The surface covered by the binder consisted of short strands and neighbouring loops, with a helix at one edge. The target was a DUF306 domain-containing protein from Cellulomonas, possibly just one domain of it, and the binder was an antibody Fv. All structures and binding effects here, however plausible, were predictions rather than measurements.

Target: MVDLGGTWRFETLGGADLPPQVRQAPWLTFDGDGQVYGLAGVNRVRGTWQLAGEDLTFGPVVSTLMAGPDEAMACERQVLDLLSQPLRARSDGERLDLAGGGEARATLVRDDRAADEPT

Starting Fv: VH: QVQLVQSGAEVKKPGSSVKVSCKASGGSFSRAVIGWVRQAPGQGLEWVGSVLPLYGEPNYARKFQGRVTITADKSSNIAYMELTSLRFEDTAVYYCARENRYIYDPEERITEDSEEVWGQGTTVTVSS VL: QSALTQPPSASGSPGQSVTISCTGTYNNKKYGDLVSWYQQHAGKVPKLMIFEVNQRQSGVPDRFSGSKSGNTASLTVSGLQAEDEADYYCSSFNFPKMVAVFGGGTKLTVL

Modelled complex:
């Protein structure tokens, strides 16, 4: 039902806009072969995903552990926390809303160019 | 800092088995991927398999399926690779590597740098 | 598992650029983005240079870069220096299965 396929750039995390100090917005690509991967903040991430209706779940998520600016690391923790729990996913095709337990939430926009940014 | 120290050189007869150890010190062991790669004299690199110590789940190259067993002991931070039914062609240097990928855990924050680290290699010689 | 084909040798003069290819029957949709490049000097352990096609490992100079087009990944070494003389291996990693394969290696000679 929800079509997650493609690349999505984060706009908000936990209901707040990304800090202006974050030079490269986090992004995720949902692949048709069941892989999800992207940039959580400083580090690249990869895992598996499954979608049943609006119920989005993930397998174990792997990442690298490079250090970076505090603001980007804080965004990264929020992204990784989202990927570590079940989420409700809702989309109109151009925007994606993710909601987890407690205050875990994010909004994303479809952006095919996000994955092309240099490191 | 992360270091991987492997067991010493082995000389084995055809048909026997060898078990190489790889002890990690510093950094995360249980949530990292530990890979095994070999290199025969004058030859290229060959992936043997890997293990994810947290789950104890090994993965093997098809060529070694049925002859290799890769395990990890989280309590001692040691990974093992055992190769059975040794042949002359198994003569090689066997390396372990801690890959730059980690299982994320929101309850346990890892703060060390994530560079890929290789052990020094273990020479296994198969001769009659 | 897929085979990866590299040229057995490559060469260049100091200051030039050299590109090493790695061609395989990738499952391009599943693990084409997990190509890595390793450098191995004679008698030394291999060193990861590039992962995920074009991501430089910490400490690797900018003159090493990676790219992929179709079934071919490429390592480019620009501003060639004498210490770049080494063997170079590509590898491909299938993340869902957690299995990998190496190419046959390329001996890079600096003239």
């Amino acid at each position: 039902m929800v079509d997650l396929g493609g690349t999505w750039r984060f706009e908000t995390l936990g209901g707040a806009d990304l800090p202006p100090q974050v030079r490269q917005a986090p992004w995720l690509t949902f692949d048709g072969d069941g892989q999800v991967y992207g940039l959580a903040g400083v580090n690249r991430v990869r895992g598996t995903w499954q979608l049943a209706g609006e119920d989005l779940t993930f397998g174990p998520v792997v990442s690298t552990l490079m250090a970076g600016p505090d603001e980007a690391m804080a965004c990264e923790r929020q992204v990784l926390d989202l990927l570590s729990q079940p989420l409700r996913a809702r989309s109109d095709g151009e925007r994606l809303d993710l909601a987890g337990g407690g205050e875990a939430r994010a909004t994303l926009v479809r952006d095919d160019r996000a994955a092309d940014e240099p490191t | 800092q992360v270091q991987l120290v492997q067991s010493g050189a082995e000389v084995k007869k055809p048909g026997s088995s060898v078990k190489v150890s790889c002890k990690a010190s510093g950094g995360s062991f249980s949530r990292a991927v530990i890979g095994w790669v070999r290199q025969a004299p004058g030859q290229g690199l060959e992936w043997v398999g890997s293990v994810l110590p947290l789950y104890g789940e090994p993965n093997y190259a098809r060529k070694f399926q049925g002859r290799v067993t890769i395990t990890a002991d989280k309590s001692s931070n040691i990974a093992y690779m055992e190769l059975t039914s040794l042949r002359f062609e198994d003569t090689a240097v066997y390396y372990c590597a801690r890959e730059n990928r980690y299982i994320y855990d929101p309850e346990e924050r890892i703060t060390e740098d994530s560079e890929e680290v290789w052990g020094q290699g273990t020479t296994v010689t198969v001769s009659s | 598992q897929s085979a990866l084909t590299q040229p057995p040798s490559a060469s260049g003069s100091p200051g030039q650029s050299v590109t090493i290819s790695c061609t395989g029957t990738y499952n391009n949709k599943k693990y084409g983005d997990l190509v890595s490049w390793y450098q191995q000097h004679a008698g030394k352990v291999p060193k990861l240079m590039i992962f995920e096609v074009n991501q430089r490992q910490s400490g690797v100079p900018d003159r090493f870069s990676g790219s992929k087009s179709g079934n071919t990944a490429s390592l480019t070494v620009s501003g060639l220096q004498a210490e770049d003389e080494a063997d170079y291996y590509c590898s491909s990693f299938n993340f869902p299965k957690m299995v990998a394969v190496f190419g046959g290696g390329t001996k890079l000679t600096v003239l």

Binder residues carry H: for the heavy chain or L: for the light chain, numbered sequentially along each; target residues have no prefix. Initially, CDR-H3 lay along target residues 61 to 65 and reached the helix, while the light chain sat by R46 and Q35. Each mutant was built on and compared with the template, the best design so far.

## Mutant 1: H:N100R

H:N100, in CDR-H3, only grazed S63 and T64. Arginine here was predicted to stabilize the complex, and the mutant became the template.

H:R100 made a main-chain hydrogen bond with L65, and its long side chain also reached that residue's backbone. H:R101 and L:E52 settled against T64, and H:Y102 against S63, while H:I110 left L65 and L:P96 left Q35. The new hydrogen bonds probably outweighed those losses.

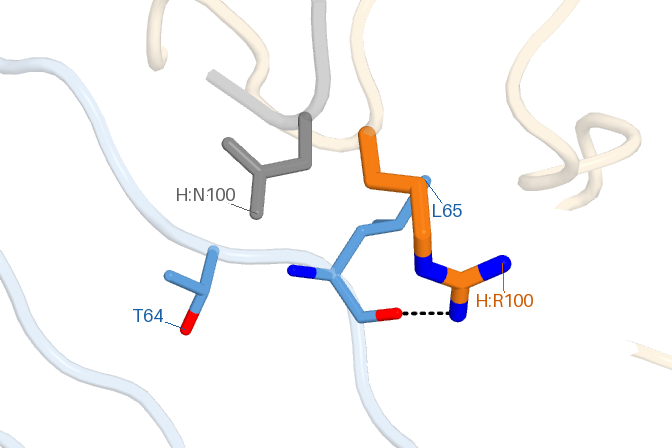
H:N100R beside T64 and L65, with the old side chain gray, the new one orange and target residues blue. Dashes in these pictures mark polar contacts in a single prediction; the text follows the consensus of the predictions, so the two can differ.

## Mutant 2: L:G32L and L:F95L

L:G32, in CDR-L1, brushed R44, while L:F95, in CDR-L3, lay across R44 to R46 and V62 to T64. Making both leucine gave a predicted gain, and both mutations were carried forward.

L:L32 had no lasting target contact, and L:L95 kept only R44, V45 and R46. Leucine may have fitted that strand more comfortably than the ring, but fewer contacts hardly explained a gain, and neither mutation could be credited alone.

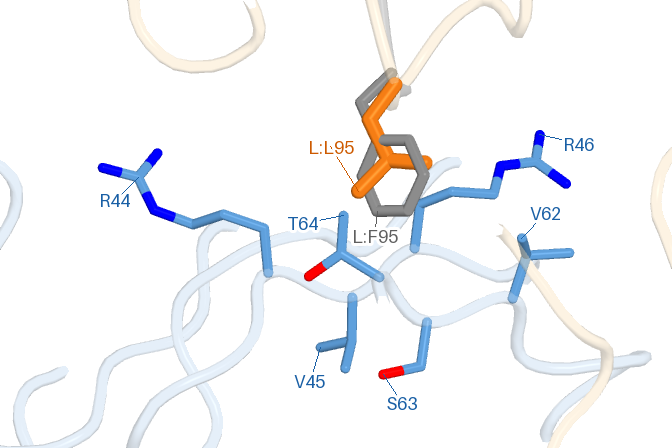
L:F95L with R44, V45, R46, V62, S63 and T64.

## Mutant 3: L:D33Y

L:D33, in CDR-L1, packed against R44 and formed a salt bridge with it, but also lay near the like-charged E117. Tyrosine was computed to be strongly unfavorable.

L:Y33 still rested on R44 but offered no charge. The salt bridge apparently mattered more than relief from E117.

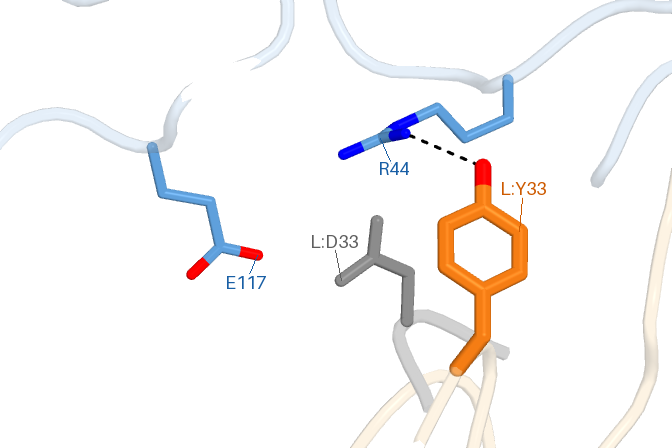
L:D33Y with R44 and E117.

## Mutant 4: H:L52I

H:L52, in CDR-H2, packed against V62. Its isomer, isoleucine, was inferior by the score.

H:I52 scarcely reached V62, although H:I103 gained packing on P60. Branching closer to the backbone probably left the side chain poorly shaped for this hydrophobic contact.

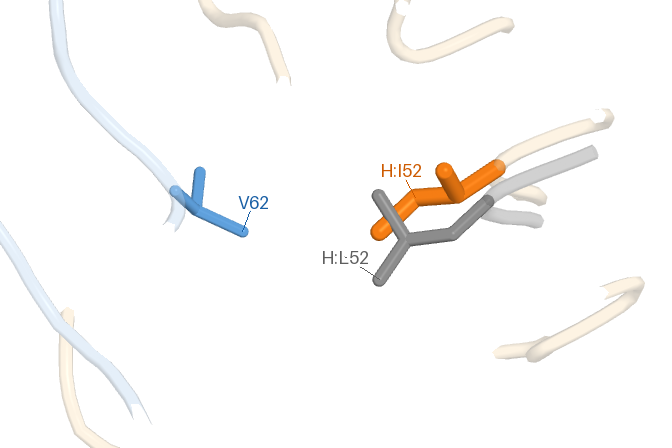
H:L52I next to V62.

## Mutant 5: H:E57L and L:L95P

H:E57, in CDR-H2, lightly touched R46, and L:L95 covered R44 to R46. Together, the mutations were predicted to destabilize the complex severely.

The mutant could not be placed reliably on the target, so its contacts were unknown. Proline may have distorted CDR-L3, or removing an acid near R46 may have been costly.

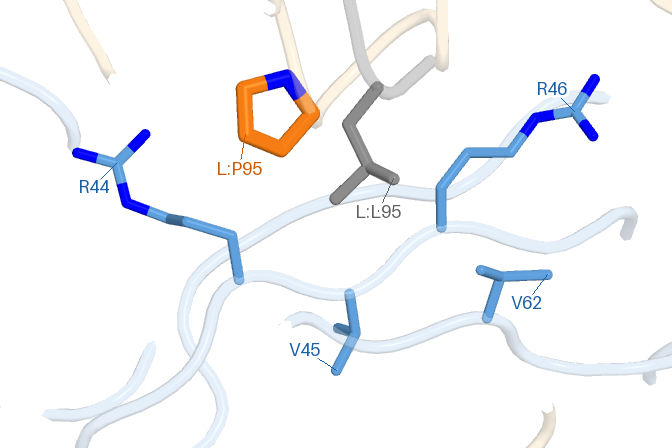
L:L95P with R44, V45, R46 and V62.

## Mutant 6: H:Y102D and H:I110K

In CDR-H3, H:Y102 shared a main-chain hydrogen bond with S63 and packed on L65, which H:I110 also touched in this template. The pair was computed to be roughly neutral and was not kept.

H:D102 preserved both interactions, whereas H:K110 made no stable contact. Backbone pairing needs no particular side chain, which may explain why the ring could go.

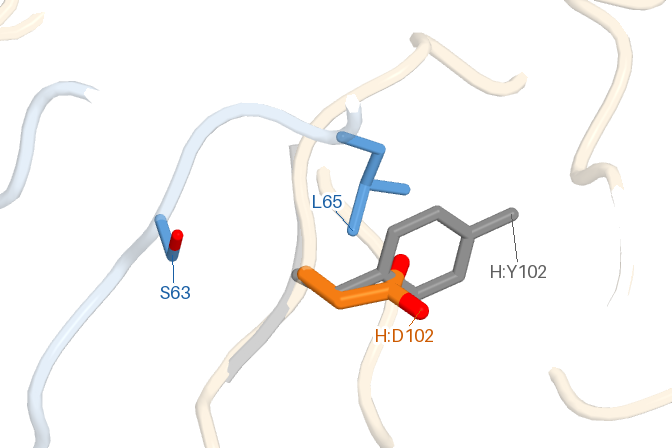
H:Y102D with S63 and L65.

## Mutant 7: H:I103L and L:F51V

H:I103, in CDR-H3, skimmed P60, V61 and V62, and the framework residue L:F51 skimmed L65 and M66. The combination brought a large predicted loss.

H:L103 packed on P60, but L:V51 fell out of contact and its neighbour L:E52 lost T64. Shrinking the phenylalanine may have unsettled that edge of the interface, though either mutation could have contributed.

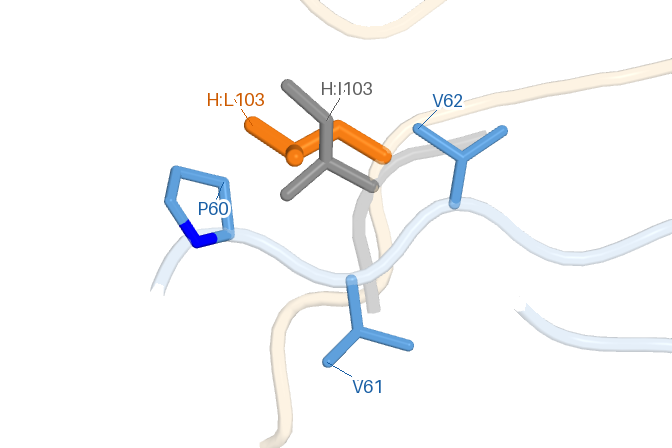
H:I103L with P60, V61 and V62.

## Mutant 8: L:Y31K

L:Y31, in CDR-L1, had no persistent contact with the target. Lysine was superior by the score, making this mutant the new template.

L:K31 made no steady contact either, but L:D33 no longer sat near E117. The benefit may have been indirect, through a loop adjustment or a more favorable local charge.

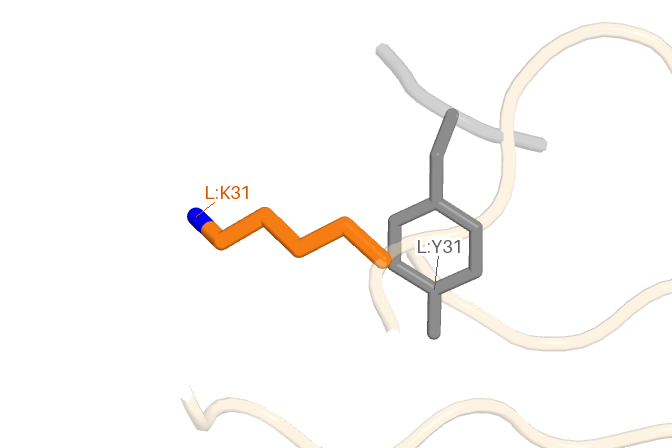
L:Y31K, with the old binder laid onto the new pose and no target residue close enough to draw.

## Mutant 9: H:R101Y and L:L95T

H:R101, in CDR-H3, rested on T64, and L:L95 on R44 to R46. Changing them to tyrosine and threonine was expected to hurt badly.

The binder shifted, with H:Y101 spanning V62 to T64 and L:T95 moving to Q35. L:E52 exchanged M66 for packing and a salt bridge with R44, H:L52 lost V62, and H:R100 lost its side-chain hydrogen bond to L65. The new contacts apparently could not replace the old, but which mutation drove the shift was unresolved.

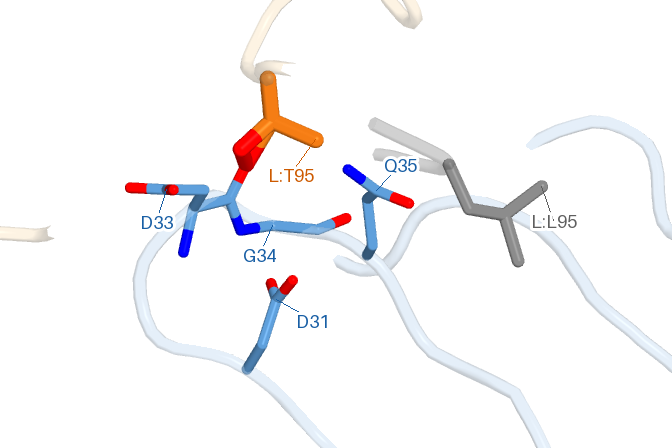
L:L95T near target D31, D33, G34 and Q35, with the old binder laid onto the new pose.

## Mutant 10: L:D33Y

In the template carrying L:K31, L:D33 still formed its salt bridge with R44. Tyrosine again produced a large predicted loss.

This time L:Y33 held no target contact. With no E117 repulsion left to relieve, the mutation seemed simply to sacrifice a charge pair.

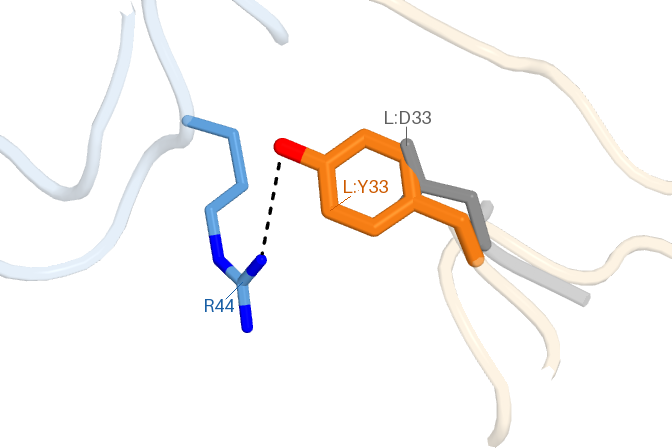
L:D33Y beside R44.

## Mutant 11: L:F51S

L:F51 lay at the fringe of L65 and M66. Serine was computed to be unfavorable.

L:S51, like valine earlier, lost touch with both. A large hydrophobic side chain probably helped cover these nonpolar residues or supported the adjoining CDR-L2.

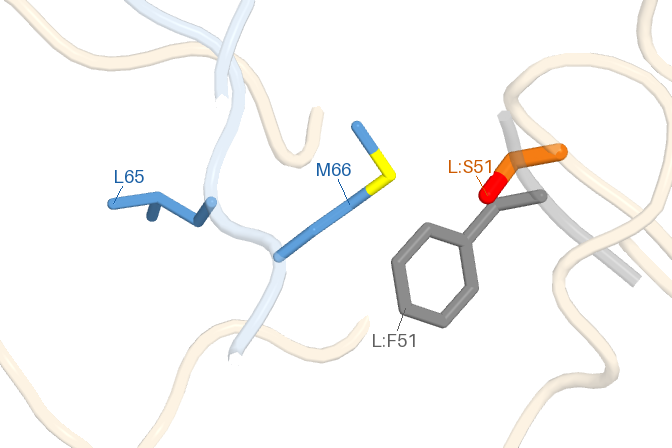
L:F51S with L65 and M66.

## Mutant 12: H:I103V

H:I103 made glancing contact with P60 to V62. Valine left predicted binding essentially unchanged, and the template stayed.

H:V103 touched the same residues just as lightly, suggesting that isoleucine's extra carbon contributed little.

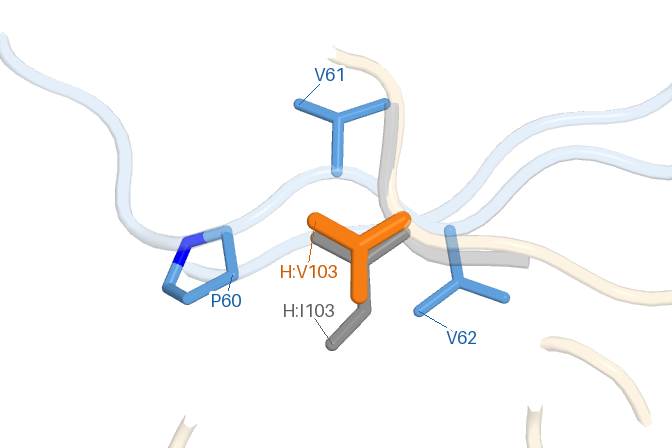
H:I103V with P60, V61 and V62.

## Mutant 13: L:D33Y and L:V53D

L:D33 paired with R44, while L:V53, in CDR-L2, had no regular target partner. The double mutant was far inferior by the score.

L:Y33 lost R44, and L:D53 lay near E117. The new acid thus added possible repulsion without restoring the salt bridge, although L:D33Y alone could have accounted for the loss.

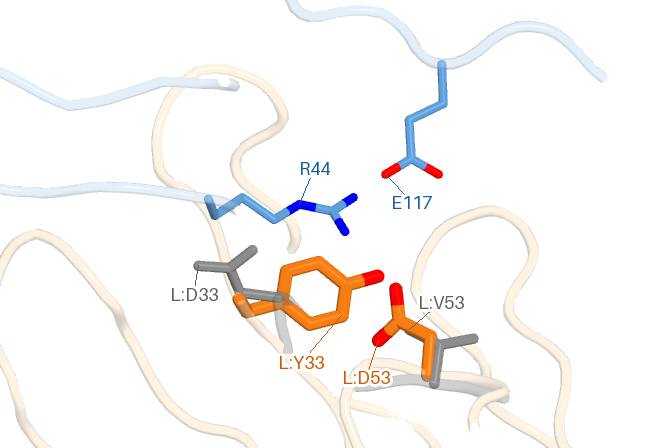
L:V53D and L:D33Y with R44 and E117.

## Mutant 14: L:K30R

L:K30, in CDR-L1, did not consistently touch the target. Arginine was expected neither to help nor to hurt, and was not adopted.

L:R30 likewise found no partner and kept the same charge, so probably little changed at the interface.

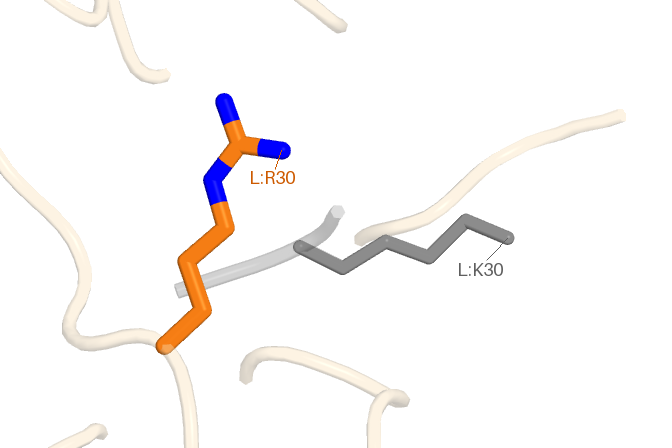
L:K30R, with the old binder laid onto the new pose and no target residue near enough to show.

## What the target wanted

The best design was mutant 8, carrying H:N100R, L:Y31K, L:G32L and L:F95L. It was far superior to the start by the score, with a confidently predicted interface.

Final Fv: VH: QVQLVQSGAEVKKPGSSVKVSCKASGGSFSRAVIGWVRQAPGQGLEWVGSVLPLYGEPNYARKFQGRVTITADKSSNIAYMELTSLRFEDTAVYYCARERRYIYDPEERITEDSEEVWGQGTTVTVSS VL: QSALTQPPSASGSPGQSVTISCTGTYNNKKKLDLVSWYQQHAGKVPKLMIFEVNQRQSGVPDRFSGSKSGNTASLTVSGLQAEDEADYYCSSFNLPKMVAVFGGGTKLTVL

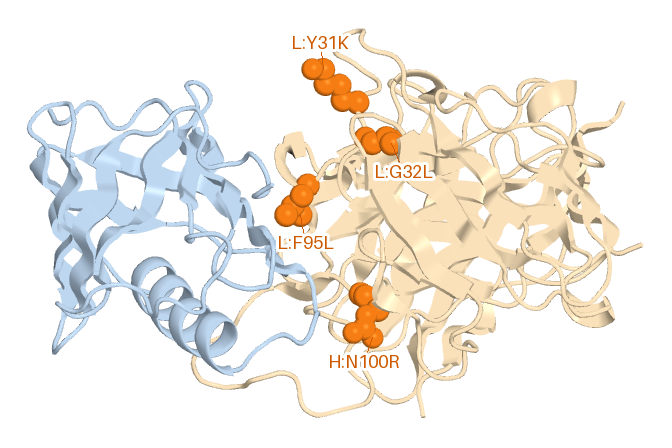
The whole final complex, with the target pale blue, the binder pale orange and side chains differing from the start as orange spheres.

The predictions favored a CDR-H3 hydrogen-bonded to the target's backbone: H:Y104 to V61, H:Y102 to S63 and the arginine at H:100 to L65. Around it, they favored leucine at H:52 against V62, a bulky hydrophobic residue at L:51, aspartate at L:33 facing R44, and lysine over tyrosine at L:31. Leucine at L:95 covered R44 to R46, though it was never tested alone.

Untested positions completed the modelled interface, including H:Y55 on P60, H:Y104 and H:P106 on the helix, L:E52 and L:Q55 on M66, L:M98 on R46 and V62, and L:K97 paired with target D33.

Aspartate at H:102 with lysine at H:110, valine at H:103 and arginine at L:30 appeared tolerated. The predictions argued against losing the R44 salt bridge, shrinking L:F51 or putting isoleucine at H:52. Less certainly, since these came in pairs, they disfavored proline or threonine at L:95 and a new acid near E117.